Researcher: The target is the ribose-phosphate pyrophosphokinase-like domain-containing protein from Nitrobacteraceae, with this sequence: MSTIALQTLPCGADAAKRLAARLGLACGEIAVHRFPDGELRVAVAPATDTAILYAPLDQPNDKLITLLFAAEALRRNGAKRLVLVAPYLCYMRQDAAFHAGEAISQRAMGNLLATTVDRVVTVNAHLHRTPDIRTVFPGIEA
The starting binder, an 86-residue minibinder, is: DKKDRKRLKRLEKKRKKLQKIFRTLEKIYRKLQKEKKKSSGKKRKKVEKEIREVLKEAQILVPIIRNTIDQVIYVTLKIQEKEANN

The predicted pose of the binder on its target:
């Protein structure tokens, strides 16, 4: 039978547990260990068929790597559908190259998330400048 | 916003109903699997048919539950963002 549970980054644990309780779902915490050289070790709670990854993406860079590794572990351990729940998205203000050579970080981050998860659920004040979120996250509903 | 909170209440009621039906199907599925282990011949084939029917019903519910959960999450985040901006 199909199963659904939340898995949260440590920084979002309190909010994720409240959300999980509202939904009648279990909530596990993703374990993150940072080595002295800056590398991360990531371990996930037991996988369900759908895993809802709760991650506020303020101060996003380590969290994005954590999500990448968590997604690998979850899919390898049987997760068929990954949903990112991000109360805050990152890099949404960097939606154009304003000077030559600048990365369009919104597009790059969108492509990363599209290859990592199957769906993104978020609210973001800067989406008003993005006419269709699906052009940023191809194959993802938001 | 009163509109969003009303929508959230309806969605939560729908989600609770759907998840309760799904848990009932899981219970029935488990009982049928135990019954299958104890059965043979014509009785076993009847139990196997009932298992297939329960799985078919569960499969129809899964996308509806997924979508309802996603909507609850979205409206919850929307309300929280508005409250944070006030």

Modeller: Nothing here has been measured in a lab; the structures are computed, and so is every verdict on an edit, taken from how favourably a structure prediction model rates the interface.

Researcher: The first design carries Y29→H/D70→E. On the starting binder, Y29 in helix 1 packs against the target's M1, while D70 in helix 2 forms salt bridges with the target's R81 and R119. Does the pair sacrifice binding strength?

Modeller: No, predicted strength improves, and this becomes the best design so far. H29 has no steady contact with the target. E70 keeps a salt bridge with R119, loses the one with R81, and now lies against V83 on a neighbouring strand. The longer acid can still pair with an arginine while its chain meets a greasy residue, which may help. The two edits arrive together, though, so neither can claim the gain.

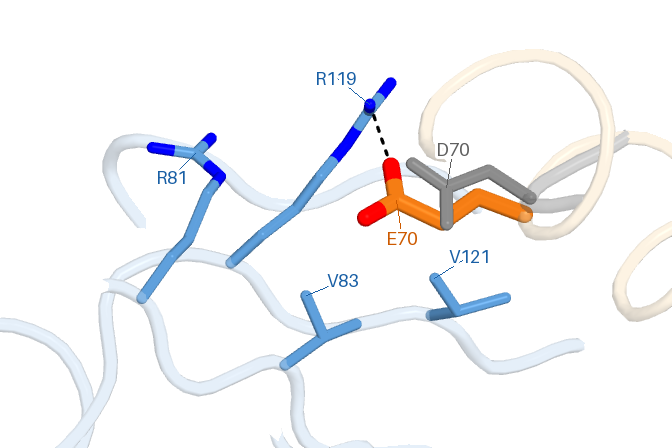
D70→E beside the target's R81, V83, R119 and V121, with the old side chain in gray, the new one in orange and the target's residues in blue. In every panel, a dashed line is a polar contact in that particular model; the discussion ignores those that don't recur across predictions.

Researcher: Next is E70→A, which takes away the acid that pairs with the target's R119 and touches V83. Up, down, or flat: how does it affect binding?

Modeller: Flat, by prediction, so E70 stays in the best design so far. A70 still touches R119, but the salt bridge is gone. Nearby, the binder's R66 picks up a hydrogen bond to the target's T50 and contact with V83. Those new contacts may offset the lost charge pair. Either way, the acid doesn't look essential here.

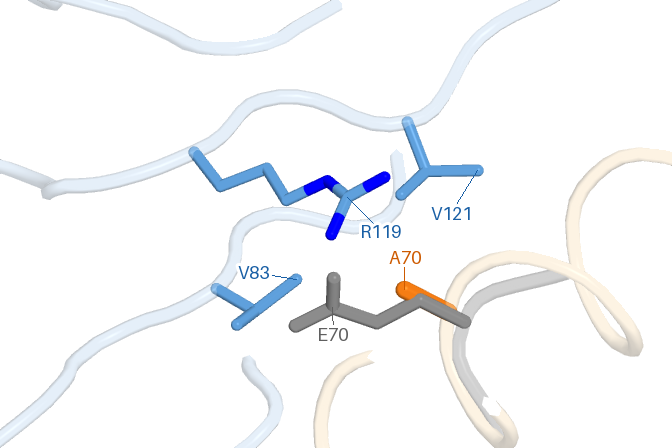
E70→A beside the target's R119, V83 and V121.

Researcher: Now helix 1, with E12→L/E26→M. E12 makes a salt bridge with the target's R22, and E26 has no steady contact. Does the binder attach better than before?

Modeller: No, it is expected to attach less well, and the edits are dropped. L12 still lies against R22 but can't pair with its charge. M26 finds no steady contact. Further along helix 1, R15 loses its hydrogen bond to the backbone of R22 and its packing on L23, and Q19 loses its hydrogen bond to the backbone of L23. Losing the negative charge opposite R22 is a plausible cause, but E26→M came along too, so the blame can't be pinned on E12→L.

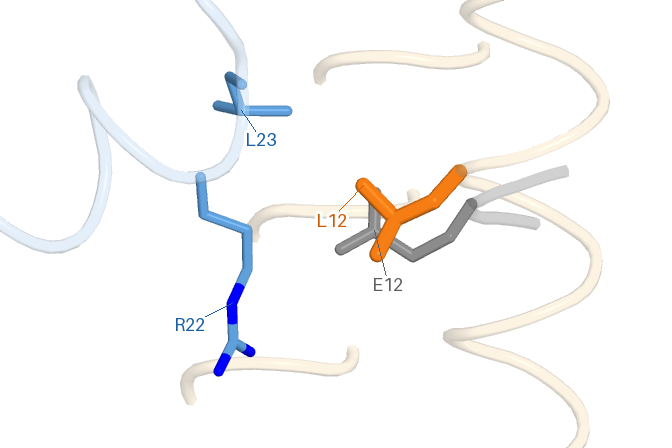
E12→L beside the target's R22 and L23.

Researcher: Back to position 70, this time with E70→K. The glutamate still pairs with the target's R119 and touches V83. Could lysine weaken the interaction?

Modeller: Yes, the prediction is that it weakens it, so E70 stays. K70 puts a positive charge close to R119, which is also positive, and the contact with V83 is gone. Repulsion is the likely reason. Alanine at this position was predicted to cost little, so the trouble seems to lie less in losing the acid than in adding the wrong charge.

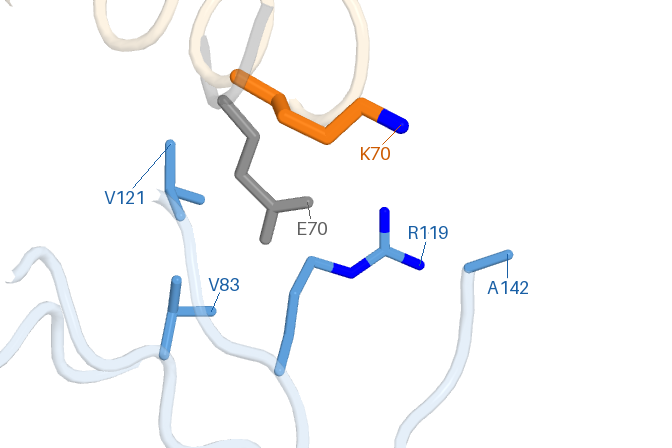
E70→K beside the target's R119, V83, V121 and A142.

Researcher: The next design pairs E70→F with I73→M. E70 has the contacts we just discussed; I73, one turn further along helix 2, packs against the target's L19, L23, I52 and V85. If the binder carried both, would its binding get stronger?

Modeller: No, it would weaken instead, and by a large margin in the predictions. The best design so far is unchanged. F70 packs on I52, V83 and R119, but it can't form a salt bridge. M73 keeps L19, L23 and I52 and loses V85. The contact list looks nearly as full as before, so it doesn't explain so large a drop, and the pair doesn't show which edit matters more.

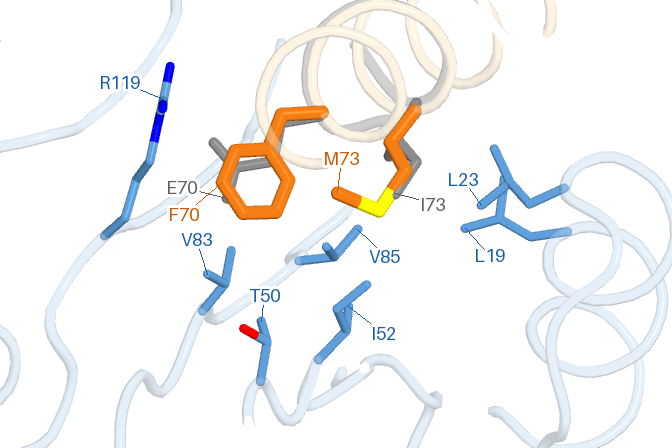
E70→F and I73→M beside the target's L19, L23, T50, I52, V83, V85 and R119.

Researcher: Then take position 73 alone, with I73→L. The isoleucine sits between the target's helix residues L19 and L23 and its strand residues I52 and V85. Does leucine sacrifice binding strength?

Modeller: No, strength is predicted to hold, with no gain, so I73 remains. L73 keeps L19, L23 and I52 but gives up V85, while the binder's L77 gains contact with V121. Leucine is as greasy as isoleucine and the same size, which probably explains why the swap is tolerated.

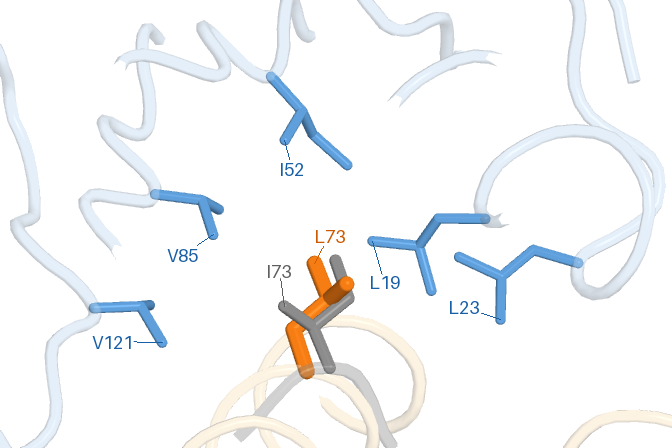
I73→L beside the target's L19, L23, I52, V85 and V121.

Researcher: E26→Y/E81→D comes next. E26 in helix 1 has no steady contact, and E81, near the end of helix 2, touches the target's V123. Up, down, or flat?

Modeller: Flat, as modelled, and neither edit is carried forward. Y26 still finds no steady contact, and D81 touches V123 just as E81 did. With the contacts at both positions unchanged, a flat result is no surprise.

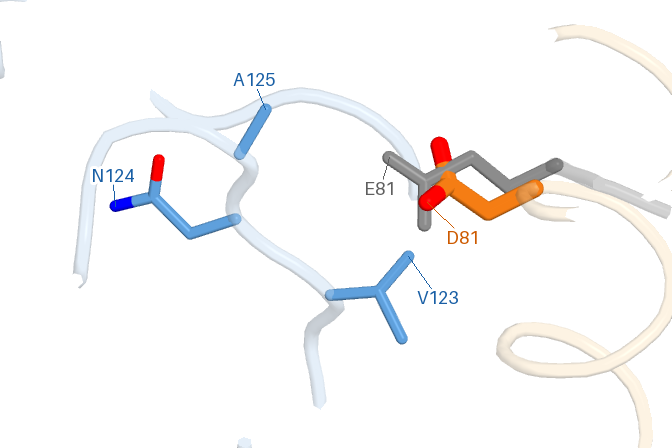
E81→D beside the target's V123, N124 and A125.

Researcher: Now two methionines, I73→M/L77→M. I73 has its usual greasy neighbours, and L77, one turn on, packs against the target's P87 and V123. Would the binder attach better than before?

Modeller: No, it is predicted to attach far less well, and the best design so far stands. Yet the contacts grow: M73 keeps all its neighbours and adds the target's L6, while M77 reaches V85, P87, V121, T122 and V123. The contacts therefore don't explain the loss. Methionine is more flexible than isoleucine or leucine, which could make the packing less settled, but that is only an inference, and the edits aren't separated.

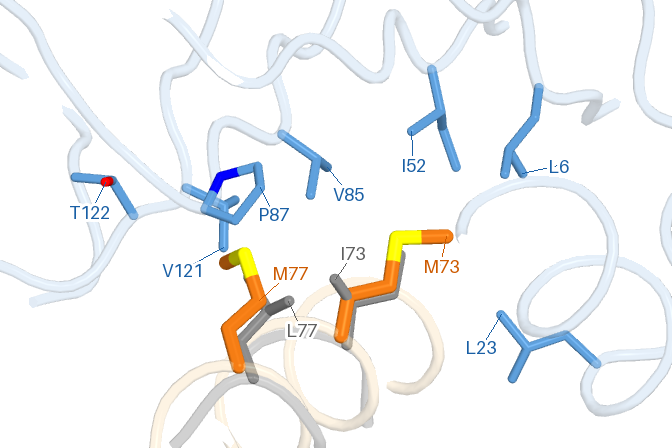
I73→M and L77→M beside the target's L6, L23, I52, V85, P87, V121 and T122.

Researcher: What about E26→Q/L77→H? E26 again has no steady contact, while L77 touches P87 and V123. Could this pair weaken the interaction?

Modeller: Yes, it likely weakens it, and the predicted drop is large. Neither edit is kept. The model can't place Q26 or H77 with any confidence, so there are no new contacts to read. Histidine is more polar than leucine and suits a greasy patch less well, which makes L77→H the natural suspect, though the pairing leaves that unproven.

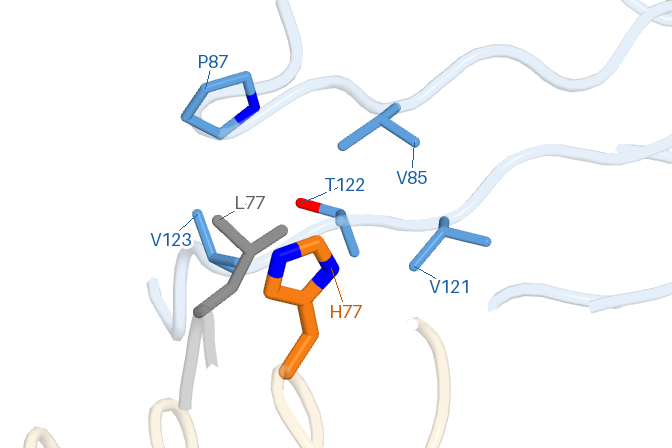
L77→H beside the target's V85, P87, V121, T122 and V123.

Researcher: Another pair touches that position: V62→H/L77→K. V62, near the start of helix 2's contact face, packs against the target's T3; L77 is as before. If the binder carried both, would its binding get stronger?

Modeller: No, the model expects it to weaken severely, so V62 and L77 stay. Again the position of the new side chains is too uncertain to interpret. Both edits replace a greasy side chain with a more polar one, and lysine also brings a charge to the patch around P87 and V123. That fits the loss, but how much each edit contributes is unknown.

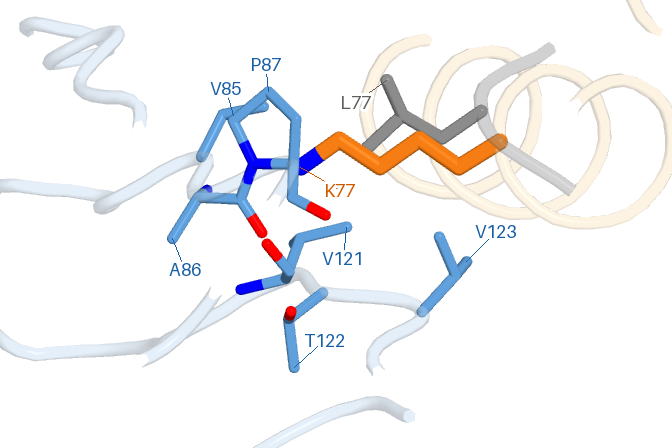
L77→K, laid onto the earlier design's pose, beside the target's V85, A86, P87, V121, T122 and V123.

Researcher: Next door is K78→N. The lysine makes only slight contact with the target's V123. Does this edit sacrifice binding strength?

Modeller: No, strength is predicted to be preserved, and K78 stays in the best design so far. N78 sits more firmly against V123, but that brings no visible gain. The position looks like the edge of the interface, where a change of side chain matters little.

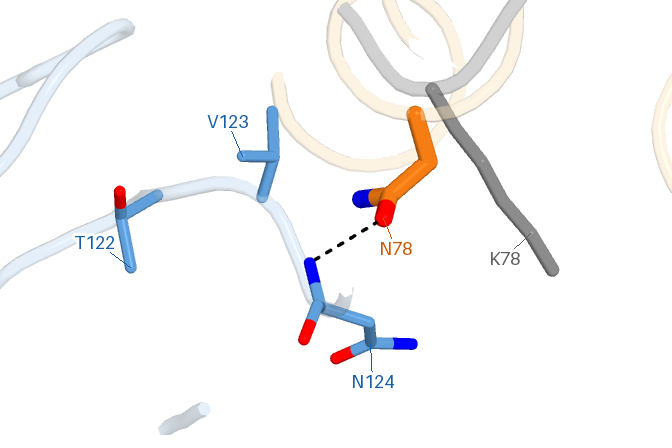
K78→N beside the target's T122, V123 and N124.

Researcher: Position 62 returns, alone this time, as V62→F. The valine reaches only T3 on the target's first strand. Up, down, or flat?

Modeller: Up, and by a large predicted margin, so F62 joins the best design so far. The phenylalanine packs on S2, T3 and I4. H29 and A58 also settle against M1 in this model. A larger, greasy ring covers more of the strand than valine can, which is the likely reason. Since this is a single edit, the predicted gain belongs to it.

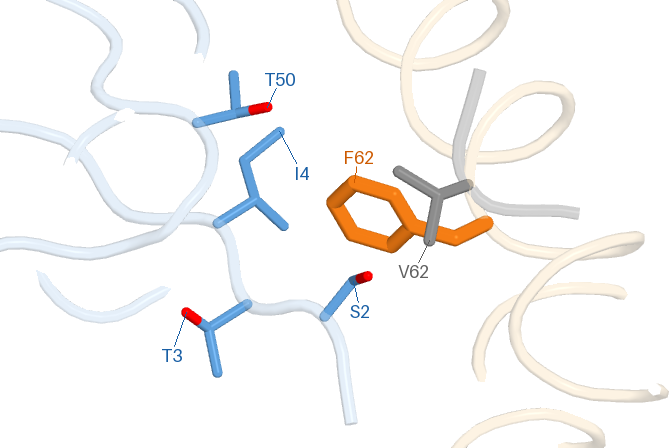
V62→F beside the target's S2, T3, I4 and T50.

Researcher: With F62 in place, the next design adds Q19→K/Y74→L. Q19 hydrogen-bonds to the backbone of the target's L23, and Y74 packs on V121, V123, E141 and A142. Does the binder attach better than before?

Modeller: No, it is predicted to attach less well, so both original residues stay. K19 only grazes L23 and G24, without the hydrogen bond. L74 keeps V121 alone. The binder's E26, H29 and A58 also lose their contact with M1. Leucine is smaller than tyrosine and covers less of the target, which may contribute, but the two edits can't be told apart.

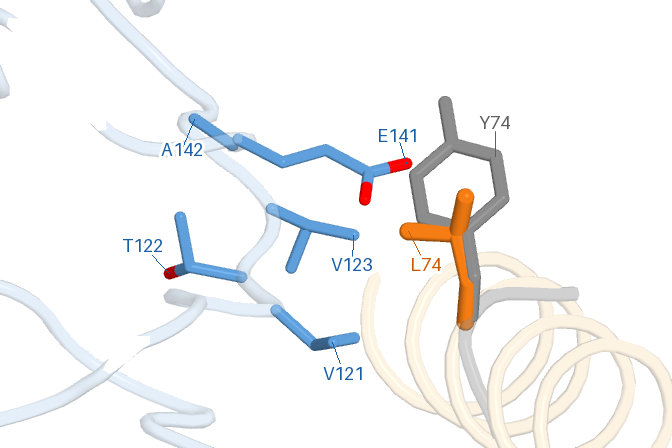
Y74→L beside the target's V121, T122, V123, E141 and A142.

Researcher: Now K6→R/R66→E. K6 in helix 1 has no steady contact. R66 in helix 2 packs on T50 and R81, with its positive charge close to R81's. Could this weaken the interaction?

Modeller: Unlikely; it should strengthen it, and both edits enter the best design so far. R6 still has no steady contact. E66 forms a salt bridge with R81 and a hydrogen bond to T50, so an attraction replaces a repulsion. The contact changes point to R66→E as the source of the gain, but no design tests it without K6→R.

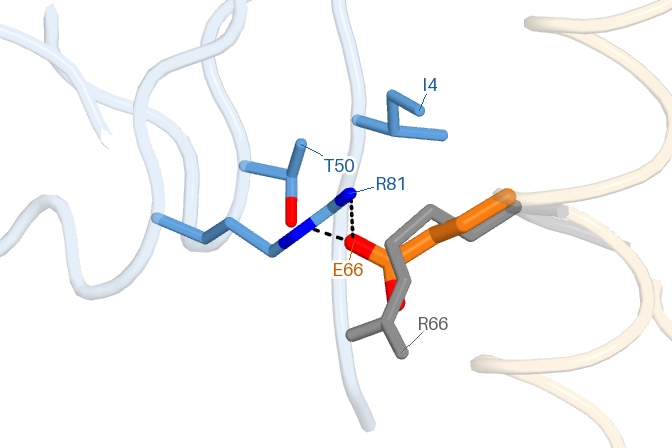
R66→E beside the target's I4, T50 and R81.

Researcher: On that background comes E70→W/Y74→L. E70 now forms salt bridges with both R81 and R119 and touches V83; Y74 packs on T122, V123, E141 and A142. Would binding get stronger?

Modeller: No, it would weaken instead, and the predicted fall is large. The best design so far is unchanged. W70 packs on T50, I52 and V83 but loses both salt bridges. L74 keeps E141, gains V121 and loses the rest. Giving up the acid between two arginines is a reasonable explanation, but Y74→L is there as well, so the cause stays shared.

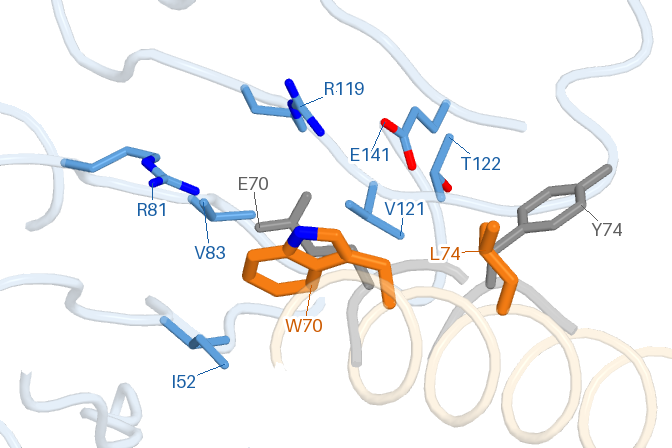
E70→W and Y74→L beside the target's I52, R81, V83, R119, V121, T122 and E141.

Researcher: And I69→F? The isoleucine, in helix 2, touches the target's L25. Does the larger ring sacrifice binding strength?

Modeller: Yes, strength is sacrificed, heavily so in the predictions, and I69 stays. F69 reaches I4, L23 and L25, more than isoleucine does, while the binder's T76 loses its hydrogen bond to R22. The added contacts don't explain the result. The ring may simply be too large for the space, but that is a guess.

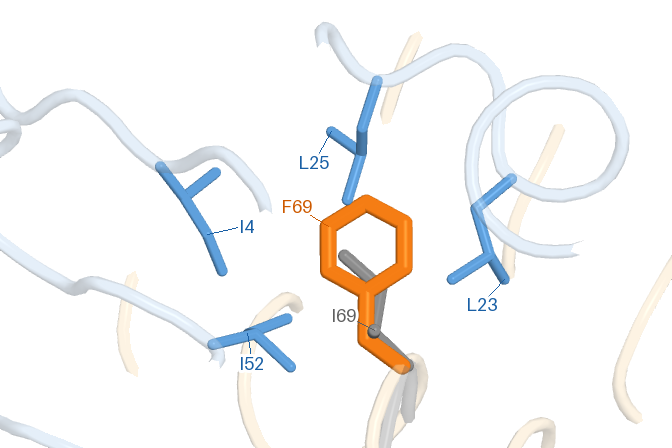
I69→F beside the target's I4, L23, L25 and I52.

Researcher: Which design ends up as the overall best?

Modeller: The one carrying K6→R, Y29→H, V62→F, R66→E and D70→E, predicted to be far better than the start. Its sequence is: DKKDRRRLKRLEKKRKKLQKIFRTLEKIHRKLQKEKKKSSGKKRKKVEKEIREVLKEAQILFPIIENTIEQVIYVTLKIQEKEANN

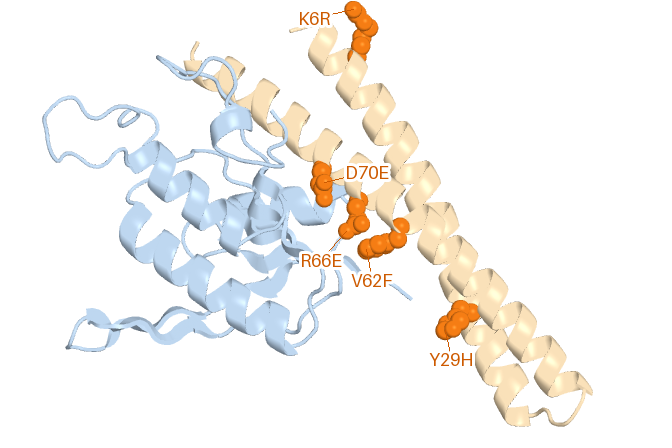
The whole final complex, with the target in pale blue, the binder in pale orange and the side chains that differ from the start as orange spheres.

Researcher: So what does this target want from a binder?

Modeller: The predictions favor a greasy strip along helix 2, flanked by well-placed acids. At 62, a large aromatic side chain suits the target's S2, T3 and I4; this is the clearest single gain. At 73, isoleucine or leucine serves equally well against L19, L23 and I52. Leucine is the safe choice at 77, near P87 and V123: every design that changed it fell sharply, though always with a second edit. Keep isoleucine at 69, since phenylalanine there is costly.

The target's arginines call for negative charge. Glutamate at 66 faces R81, and glutamate at 70 can pair with R81 and R119. Alanine at 70 was tolerated before E66 was present, but lysine was not. Glutamate at 12 pairs with R22, and R15 and Q19 hydrogen-bond to the backbone nearby; changes at 12 and 19 were predicted to hurt, but only in pairs. Tyrosine at 74 also looks worth keeping, with the same caveat.

Avoid positive charge facing those arginines, polar replacements in the greasy strip, and the assumption that more contacts mean a better design. Several losing designs gained contacts.